# Changing side chains in a nanobody designed against a bacterial isomerase

The target was 5-carboxymethyl-2-hydroxymuconate isomerase from Acinetobacter.

Target sequence: MPHIHLEYSDQLQALEMKPLLSRINRTLVENGLFGNASDIKSRAICQQDYVIGLDESAQAYVHAKISILKGRSTALKQEISRTVLEVLQDYLPPQNELTLQLCVEILEMDPDIYSKAIIHP

Starting nanobody, numbered sequentially along the chain: EVKLVESGGGLVQPGGSLRLSCAASGFTFEVTIMGWYRQTPGKQRDLVADILVLGETNYGDSVKGRFTISRDNTKNTVYLQMNSLKPEDTAVYYCARIRVRGGLRYPYWGQGTQVTVSS

Modelled complex:
């Protein structure tokens, strides 16, 4: 069950994050990287307390953490991260006087200790 | 270099069958959407079928139920089984590597193979 957490620095707080999250989910489904779209749960968290490097230049970041059950090949995990990185690049064009670091990582969850339930209306 | 080599085209009678093959190289096949397009003279290339990364398949309305796309990730090969062929299936068939970005499809095509259905 994929969980997606975007963590980003507050220079980017004016960006509309719900459209970005929707675009990430849609792109993953359109590429056939997950079988059930409703299982993808994405959220974004703006951060005010951060340091980038030695704090000597104007920098911002977006860090996407994609938690999936283990068992996918390395090539497939790489394609998921590459796909999400492309969406970030397309959504976040170059900014004047601000260096953006866009980072995507795959985190694996053990299916033997992951629990999920669906409560139907 | 991306390379797509189609084979299996030819002349067949109506109601007959053909199996197209496409050998792929120059990219990571197992994580790539593959497809088949076809083109008749004077028309745009139309999607015949695609197969997504995890194996979900989609077909054009005119071929649904008659054609089957499949893939073999161990051989980097995608196939199109064409059954119950009709004269209107006559076209050049192109193997495609398909990239989806921003909701748009970006196919990279091979050289094509002619399929002709006539008596």
């Amino acid at each position: 069950m994929p969980h997606i957490h975007l963590e980003y620095s507050d220079q980017l707080q004016a960006l509309e994050m719900k459209p970005l999250l929707s675009r990430i989910n849609r792109t993953l489904v359109e590429n056939g990287l997950f079988g059930n779209a409703s299982d993808i749960k994405s959220r974004a968290i703006c951060q005010q307390d951060y340091v980038i490097g030695l704090d000597e230049s104007a920098q911002a970041y977006v860090h996407a953490k994609i938690s999936i059950l283990k068992g996918r090949s390395t090539a497939l995990k790489q394609e998921i991260s590459r796909t999400v990185l492309e969406v970030l690049q397309d959504y976040l064009p170059p900014q004047n006087e601000l260096t953006l670091q866009l980072c995507v990582e795959i985190l694996e969850m053990d299916p033997d200790i992951y629990s999920k339930a669906i409560i139907h209306p | 270099e991306v390379k797509l080599v189609e084979s299996g085209g030819g002349l067949v009678q109506p109601g007959g069958s053909l199996r197209l093959s496409c050998a792929a190289s120059g990219f990571t096949f197992e994580v790539t959407i593959m497809g088949w397009y076809r083109q008749t003279p004077g028309k745009q290339r139309d999607l015949v079928a695609d197969i997504l990364v995890l194996g979900e398949t989609n077909y054009g309305d005119s071929v649904k139920g008659r054609f089957t796309i499949s893939r073999d990730n161990t051989k980097n090969t995608v196939y199109l089984q064409m059954n119950s062929l009709k004269p209107e299936d006559t076209a050049v068939y192109y193997c495609a590597r398909i990239r989806v970005r921003g909701g748009l499809r970006y196919p990279y095509w091979g050289q094509g193979t002619q399929v002709t259905v006539s008596s």

All structures and effects on binding described here were computed predictions, not measurements.

## 1. Gly102Ala

Gly102Ala, in the binder's CDR3 loop, left the design about as likely to bind, by the model. Neither glycine nor alanine made a lasting contact with the target, so the added methyl group apparently had little to act on. The starting design remained the running best.

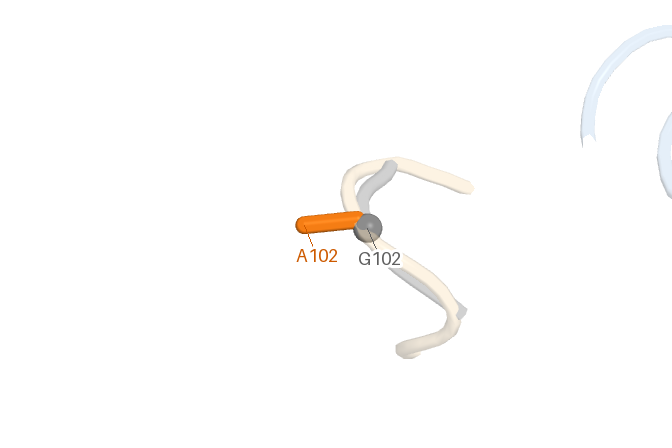
Gly102Ala is shown with the old residue gray and the new one orange; target residues, otherwise blue, are too distant to be drawn. Each close-up shows one of several predicted models, with close polar atoms joined by dashes; a bond that most other predictions lack is treated as absent in the text.

## 2. Val31Ile

With Val31Ile in CDR1, the model rated binding far less likely. Valine had rested against the target's helical residues Ala75, Leu76 and Glu79. The variant could not be placed reliably on the target, so crowding by the extra carbon was only a possible explanation.

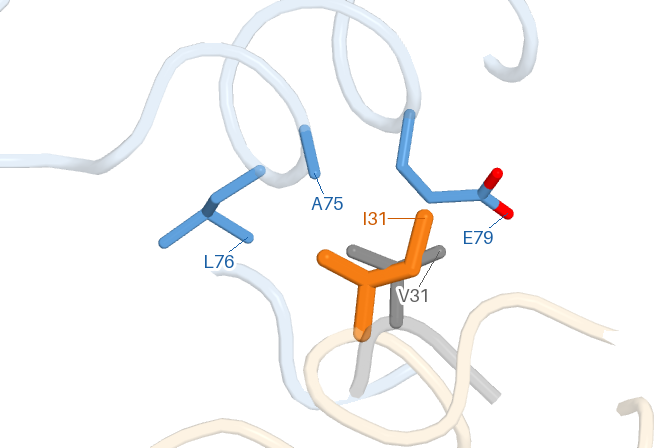
Val31Ile is shown beside target Ala75, Leu76 and Glu79.

## 3. Val31Thr + Arg101Tyr

Val31Thr + Arg101Tyr made the nanobody far less likely to bind in the prediction, and no dependable complex emerged. Threonine put a polar hydroxyl where valine had packed, while tyrosine in CDR3 lacked the charge behind Arg101's salt bridge to target Asp90. Either change could have been responsible.

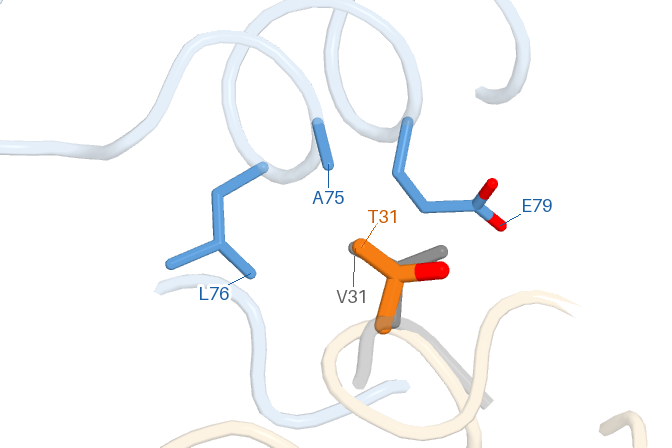
Val31Thr is shown with target Ala75, Leu76 and Glu79.

## 4. Leu52Phe

After Leu52Phe in CDR2, predicted binding became much less likely. Leucine had lain against Gly32 in a target loop. A rigid aromatic ring may have fitted poorly so near the target's backbone, but the variant's placement was too uncertain to tell.

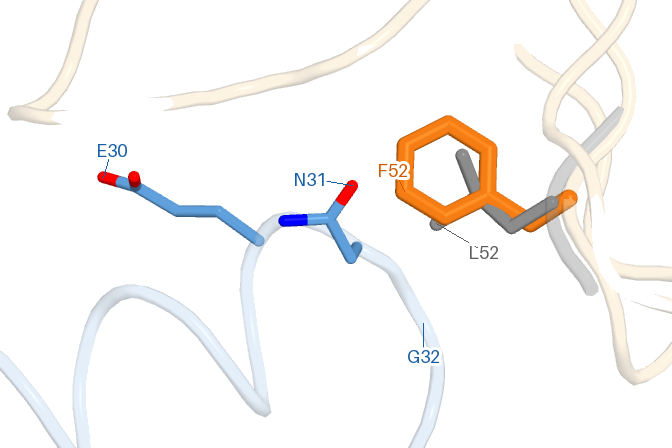
Leu52Phe appears beside target Glu30, Asn31 and Gly32.

## 5. Arg101Leu + Gly102Ala

Arg101Leu + Gly102Ala was more likely to bind, by the model, and became the running best. Arginine had packed against target Glu86 and paired with Asp90; leucine gave up the salt bridge but lay against Glu86, Val87 and Asp90. Binder Ala102 now made a backbone hydrogen bond to target Thr27.

Elsewhere, binder Val53 and Val100 gained backbone hydrogen bonds to target Asn31, binder Leu54 exchanged target Phe34 for Gly32, and binder Glu30 lost its hydrogen bond to target Ser73. Since alanine alone had made little difference, leucine probably mattered, by itself or together with it.

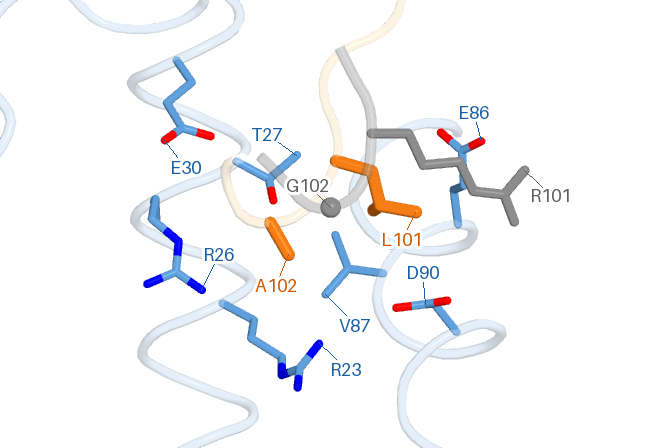
Arg101Leu + Gly102Ala is shown among target Arg23, Arg26, Thr27, Glu30, Glu86, Val87 and Asp90.

## 6. Arg99Asn

Arg99Asn in CDR3 was modelled as far less likely to bind than the new running best. Arginine had formed a salt bridge with target Glu86, despite the nearby positive charge of target Arg82. The short, neutral asparagine could not supply that pairing, which may explain why no reliable arrangement was found.

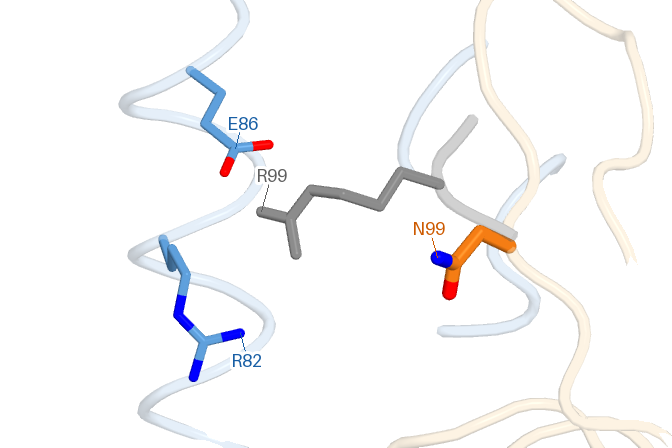
Arg99Asn is shown with target Arg82 and Glu86.

## 7. Ala102Lys

Ala102Lys sharply lowered the predicted likelihood of binding. Alanine had hydrogen-bonded through its backbone to target Thr27, whereas the lysine variant had no trustworthy position on the target. A long, charged side chain may have been hard to accommodate at so close an approach.

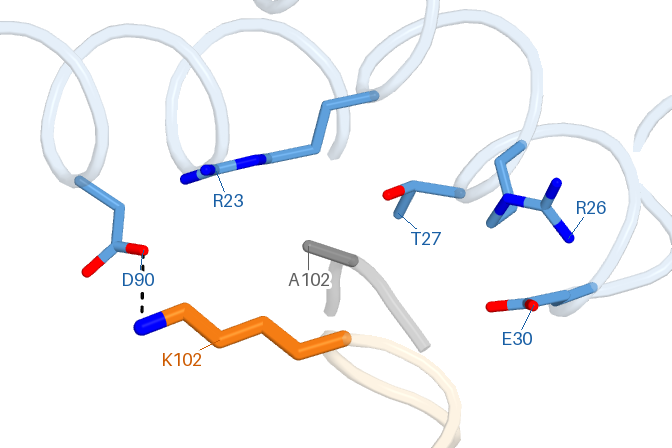
Ala102Lys appears with target Arg23, Arg26, Thr27, Glu30 and Asp90.

## 8. Gly103Arg

The model found Gly103Arg, also in CDR3, far less likely to bind. Glycine's backbone hydrogen bond to target Glu30 gave way to contact with target Arg26, bringing like charges together. Binder Val53 also lost its backbone bond to target Asn31. Repulsion and lost hydrogen bonds plausibly outweighed the new packing.

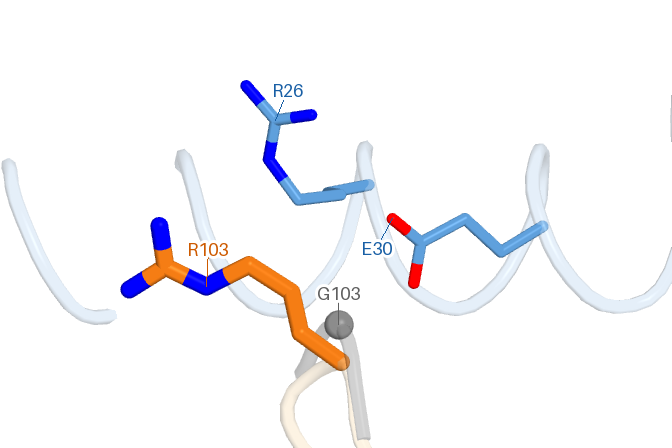
Gly103Arg is shown beside target Arg26 and Glu30.

## 9. Ala102Trp

With Ala102Trp, binding was much less likely by the model. Tryptophan leaned on target Arg23, but the backbone bond to target Thr27 disappeared, as did that between binder Val53 and target Asn31. As with lysine, bulk here seemed to interfere with the loop's fit.

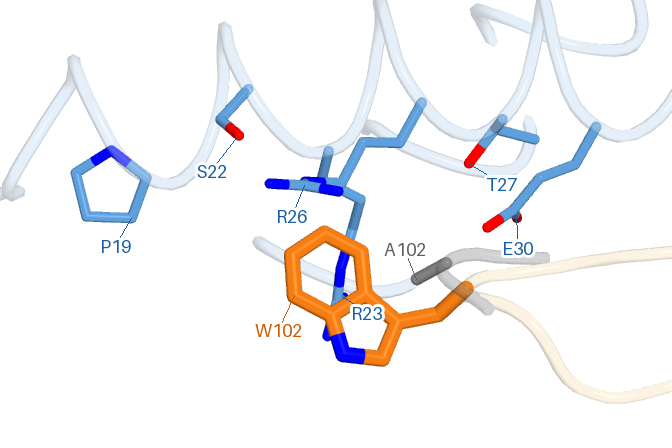
Ala102Trp is shown among target Pro19, Ser22, Arg23, Arg26, Thr27 and Glu30.

## 10. Leu52Trp

Leu52Trp gave a variant predicted to be far less likely to bind. In the running best, leucine touched target Asn31 and Gly32; with tryptophan, the complex was unresolved. Together with the phenylalanine result, this suggested too little room for an aromatic ring.

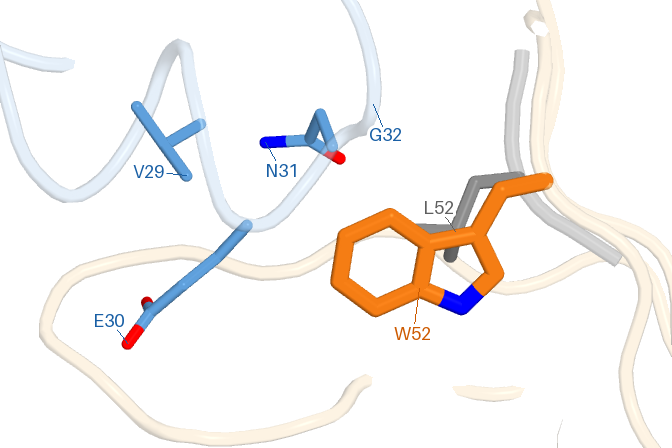
Leu52Trp appears with target Val29, Glu30, Asn31 and Gly32.

## 11. Val53Leu + Arg99Trp

For Val53Leu + Arg99Trp, the computed likelihood of binding fell steeply. In CDR2, Val53 had bonded backbone to backbone with target Asn31 and packed against target Leu33. Tryptophan removed the charge that paired with target Glu86, as asparagine had. Without a reliable structure or separate variants, the effects could not be untangled.

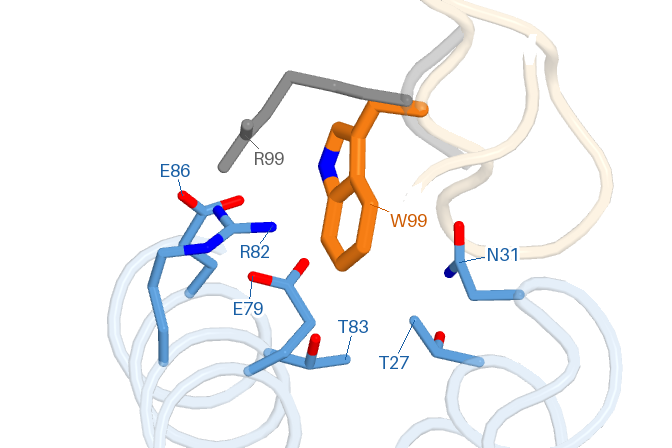
Arg99Trp is shown with target Thr27, Asn31, Glu79, Arg82, Thr83 and Glu86.

## 12. Ile33Met + Leu101Arg

Ile33Met + Leu101Arg was less likely to bind, by the model. In CDR1, isoleucine had packed against target Asn31, whereas methionine only grazed it and Glu30. Arginine formed salt bridges with target Glu86 and Asp90 but lost leucine's contact with Val87. CDR2 also lost contacts with target Asn31, Gly32 and Leu33, while regaining Phe34. The charge pairs apparently did not cover these losses.

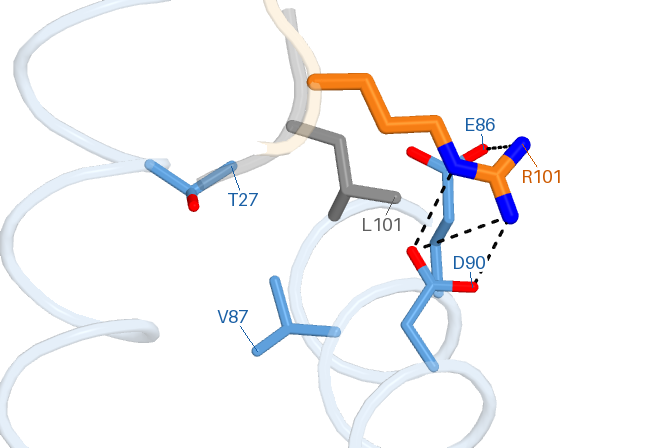
Leu101Arg is shown beside target Thr27, Glu86, Val87 and Asp90.

## 13. Ile33Val + Val53Ile

Ile33Val + Val53Ile made predicted binding far more likely, and both changes joined the running best. The smaller Val33 still reached target Asn31. Ile53 kept the backbone bond to Asn31 and the contact with target Leu33, and added packing against Asn31, although binder Leu54 stopped packing against target Gly32. The pair may have fitted more closely around Asn31, but neither change was tried alone.

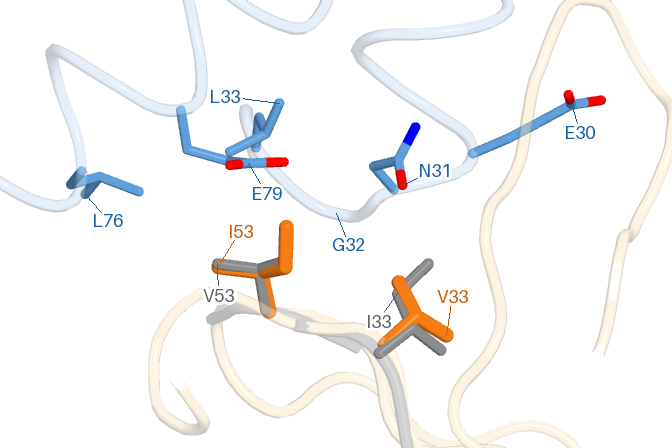
Ile33Val + Val53Ile is shown with target Glu30, Asn31, Gly32, Leu33, Leu76 and Glu79.

## 14. Val33His + Ala102Thr

The model judged Val33His + Ala102Thr much less likely to bind. Histidine only brushed target Glu30 and Asn31, while threonine kept alanine's contacts with target Arg23 and Thr27. CDR2 lost its backbone bonds to target Asn31 and Gly32, and binder Leu54 shifted its packing from target Leu33 to Gly32. This pointed toward histidine as the cause, without isolating it.

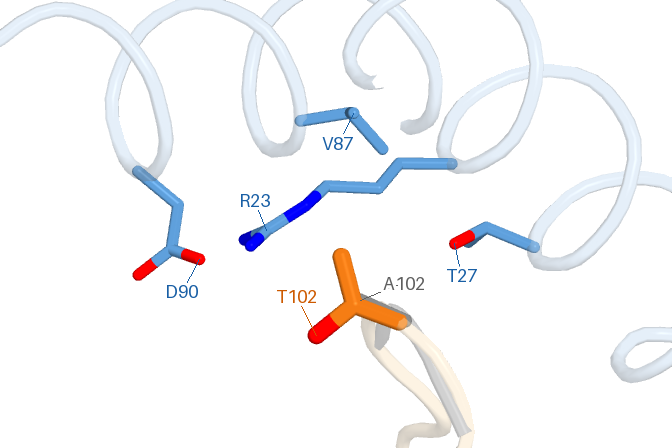
Ala102Thr appears with target Arg23, Thr27, Val87 and Asp90.

## 15. Val100Tyr

With Val100Tyr in CDR3, the design was more likely to bind, by the model, and became the running best. Like valine, tyrosine lay against target Glu30 and Asn31 and made a backbone hydrogen bond to Asn31. Elsewhere, binder Arg99 came near the like-charged target Arg82 again. These contacts did not explain the gain.

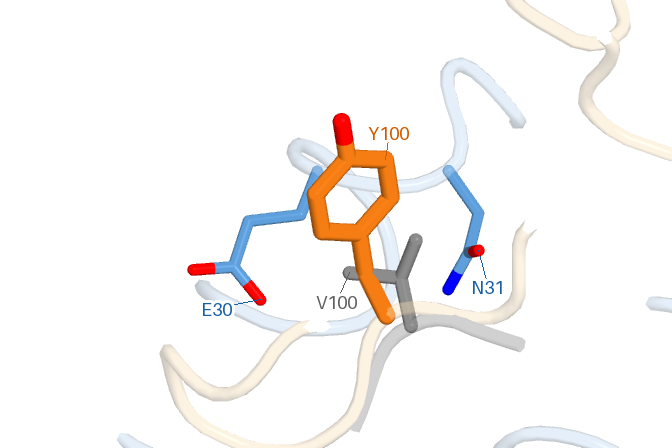
Val100Tyr is shown beside target Glu30 and Asn31.

## 16. Leu101Arg

Leu101Arg, this time alone, made binding less likely in the prediction. Leucine's packing against target Glu86, Val87 and Asp90 was replaced by salt bridges to the acidic residues. This patch seemed to reward nonpolar contact over charge pairing, perhaps because charged groups must shed water to meet.

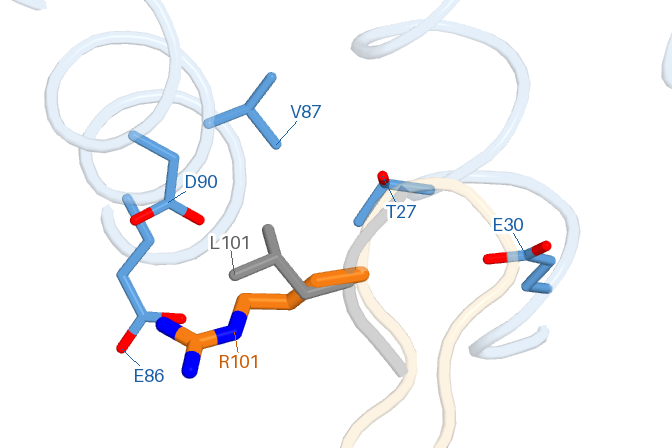
Leu101Arg is shown with target Thr27, Glu30, Glu86, Val87 and Asp90.

## 17. Ile53Gln

After Ile53Gln, the nanobody was modelled as far less likely to bind. Glutamine hydrogen-bonded to the backbone of target Asn31 and touched Gly32, but lost isoleucine's backbone-to-backbone bond and its packing against Asn31 and Leu33. Binder Leu52 and Leu54 also lost contacts along this stretch, suggesting that the polar side chain had unsettled CDR2.

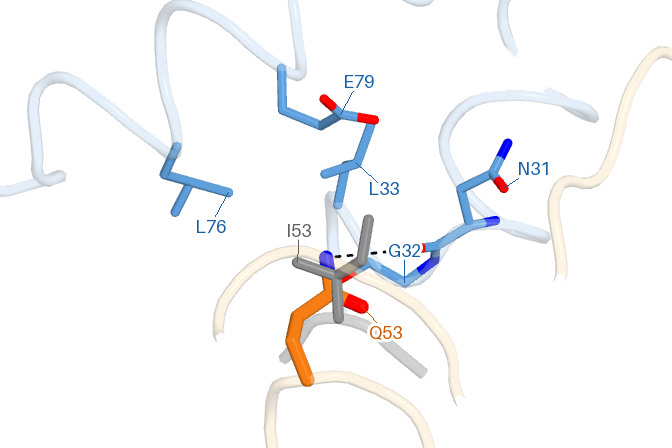
Ile53Gln appears among target Asn31, Gly32, Leu33, Leu76 and Glu79.

## 18. Val33Arg + Tyr100Ile

Val33Arg + Tyr100Ile was far less likely to bind, by the model, and yielded no dependable complex. Both original residues had rested against target Asn31. A long, charged arginine may not have fitted valine's place, but its effect could not be separated from the loss of tyrosine.

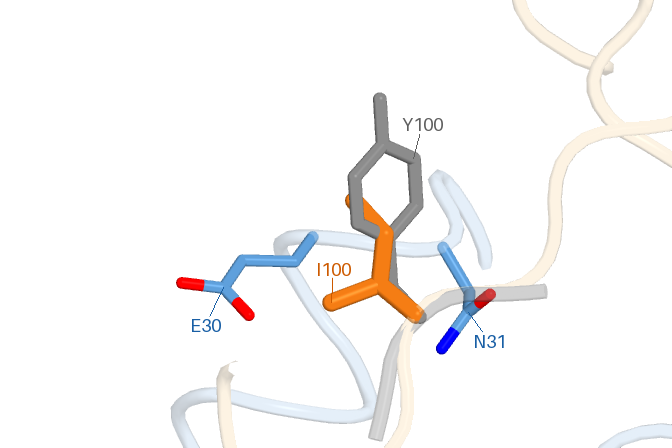
Tyr100Ile is shown beside target Glu30 and Asn31.

## The final design and what the predictions favored

The best design overall carried Ile33Val + Val53Ile + Val100Tyr + Arg101Leu + Gly102Ala and was predicted to be far more likely to bind than the starting nanobody.

Final sequence: EVKLVESGGGLVQPGGSLRLSCAASGFTFEVTVMGWYRQTPGKQRDLVADILILGETNYGDSVKGRFTISRDNTKNTVYLQMNSLKPEDTAVYYCARIRYLAGLRYPYWGQGTQVTVSS

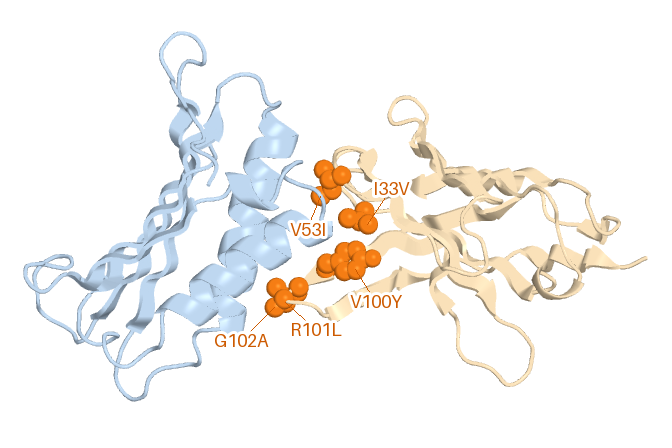
The final complex is shown with the target pale blue, the binder pale orange and the side chains that differ from the start as orange spheres.

The predictions favored a binder that enclosed target Asn31 and the adjoining loop with close packing and backbone hydrogen bonds. Aliphatic side chains served there at binder Val33, Leu52, Ile53 and Leu54, with tyrosine preferred to valine at position 100. Along the target's helical surface from Ala75 to Asp90, the preferred binder residues were a compact Val31, a positive Arg99 facing target Glu86, and a nonpolar Leu101. Small residues at binder positions 102 and 103 went with backbone bonds to target Thr27 and Glu30.

The predictions disfavored isoleucine at binder position 31, aromatic rings at 52, glutamine at 53, loss of arginine at 99, and large or positive side chains at 102 and 103. Methionine, histidine and arginine at 33 also appeared unfavorable, though each was tried only alongside another change. At 101, packing against the helix was favored over added salt bridges, even beside acidic target residues.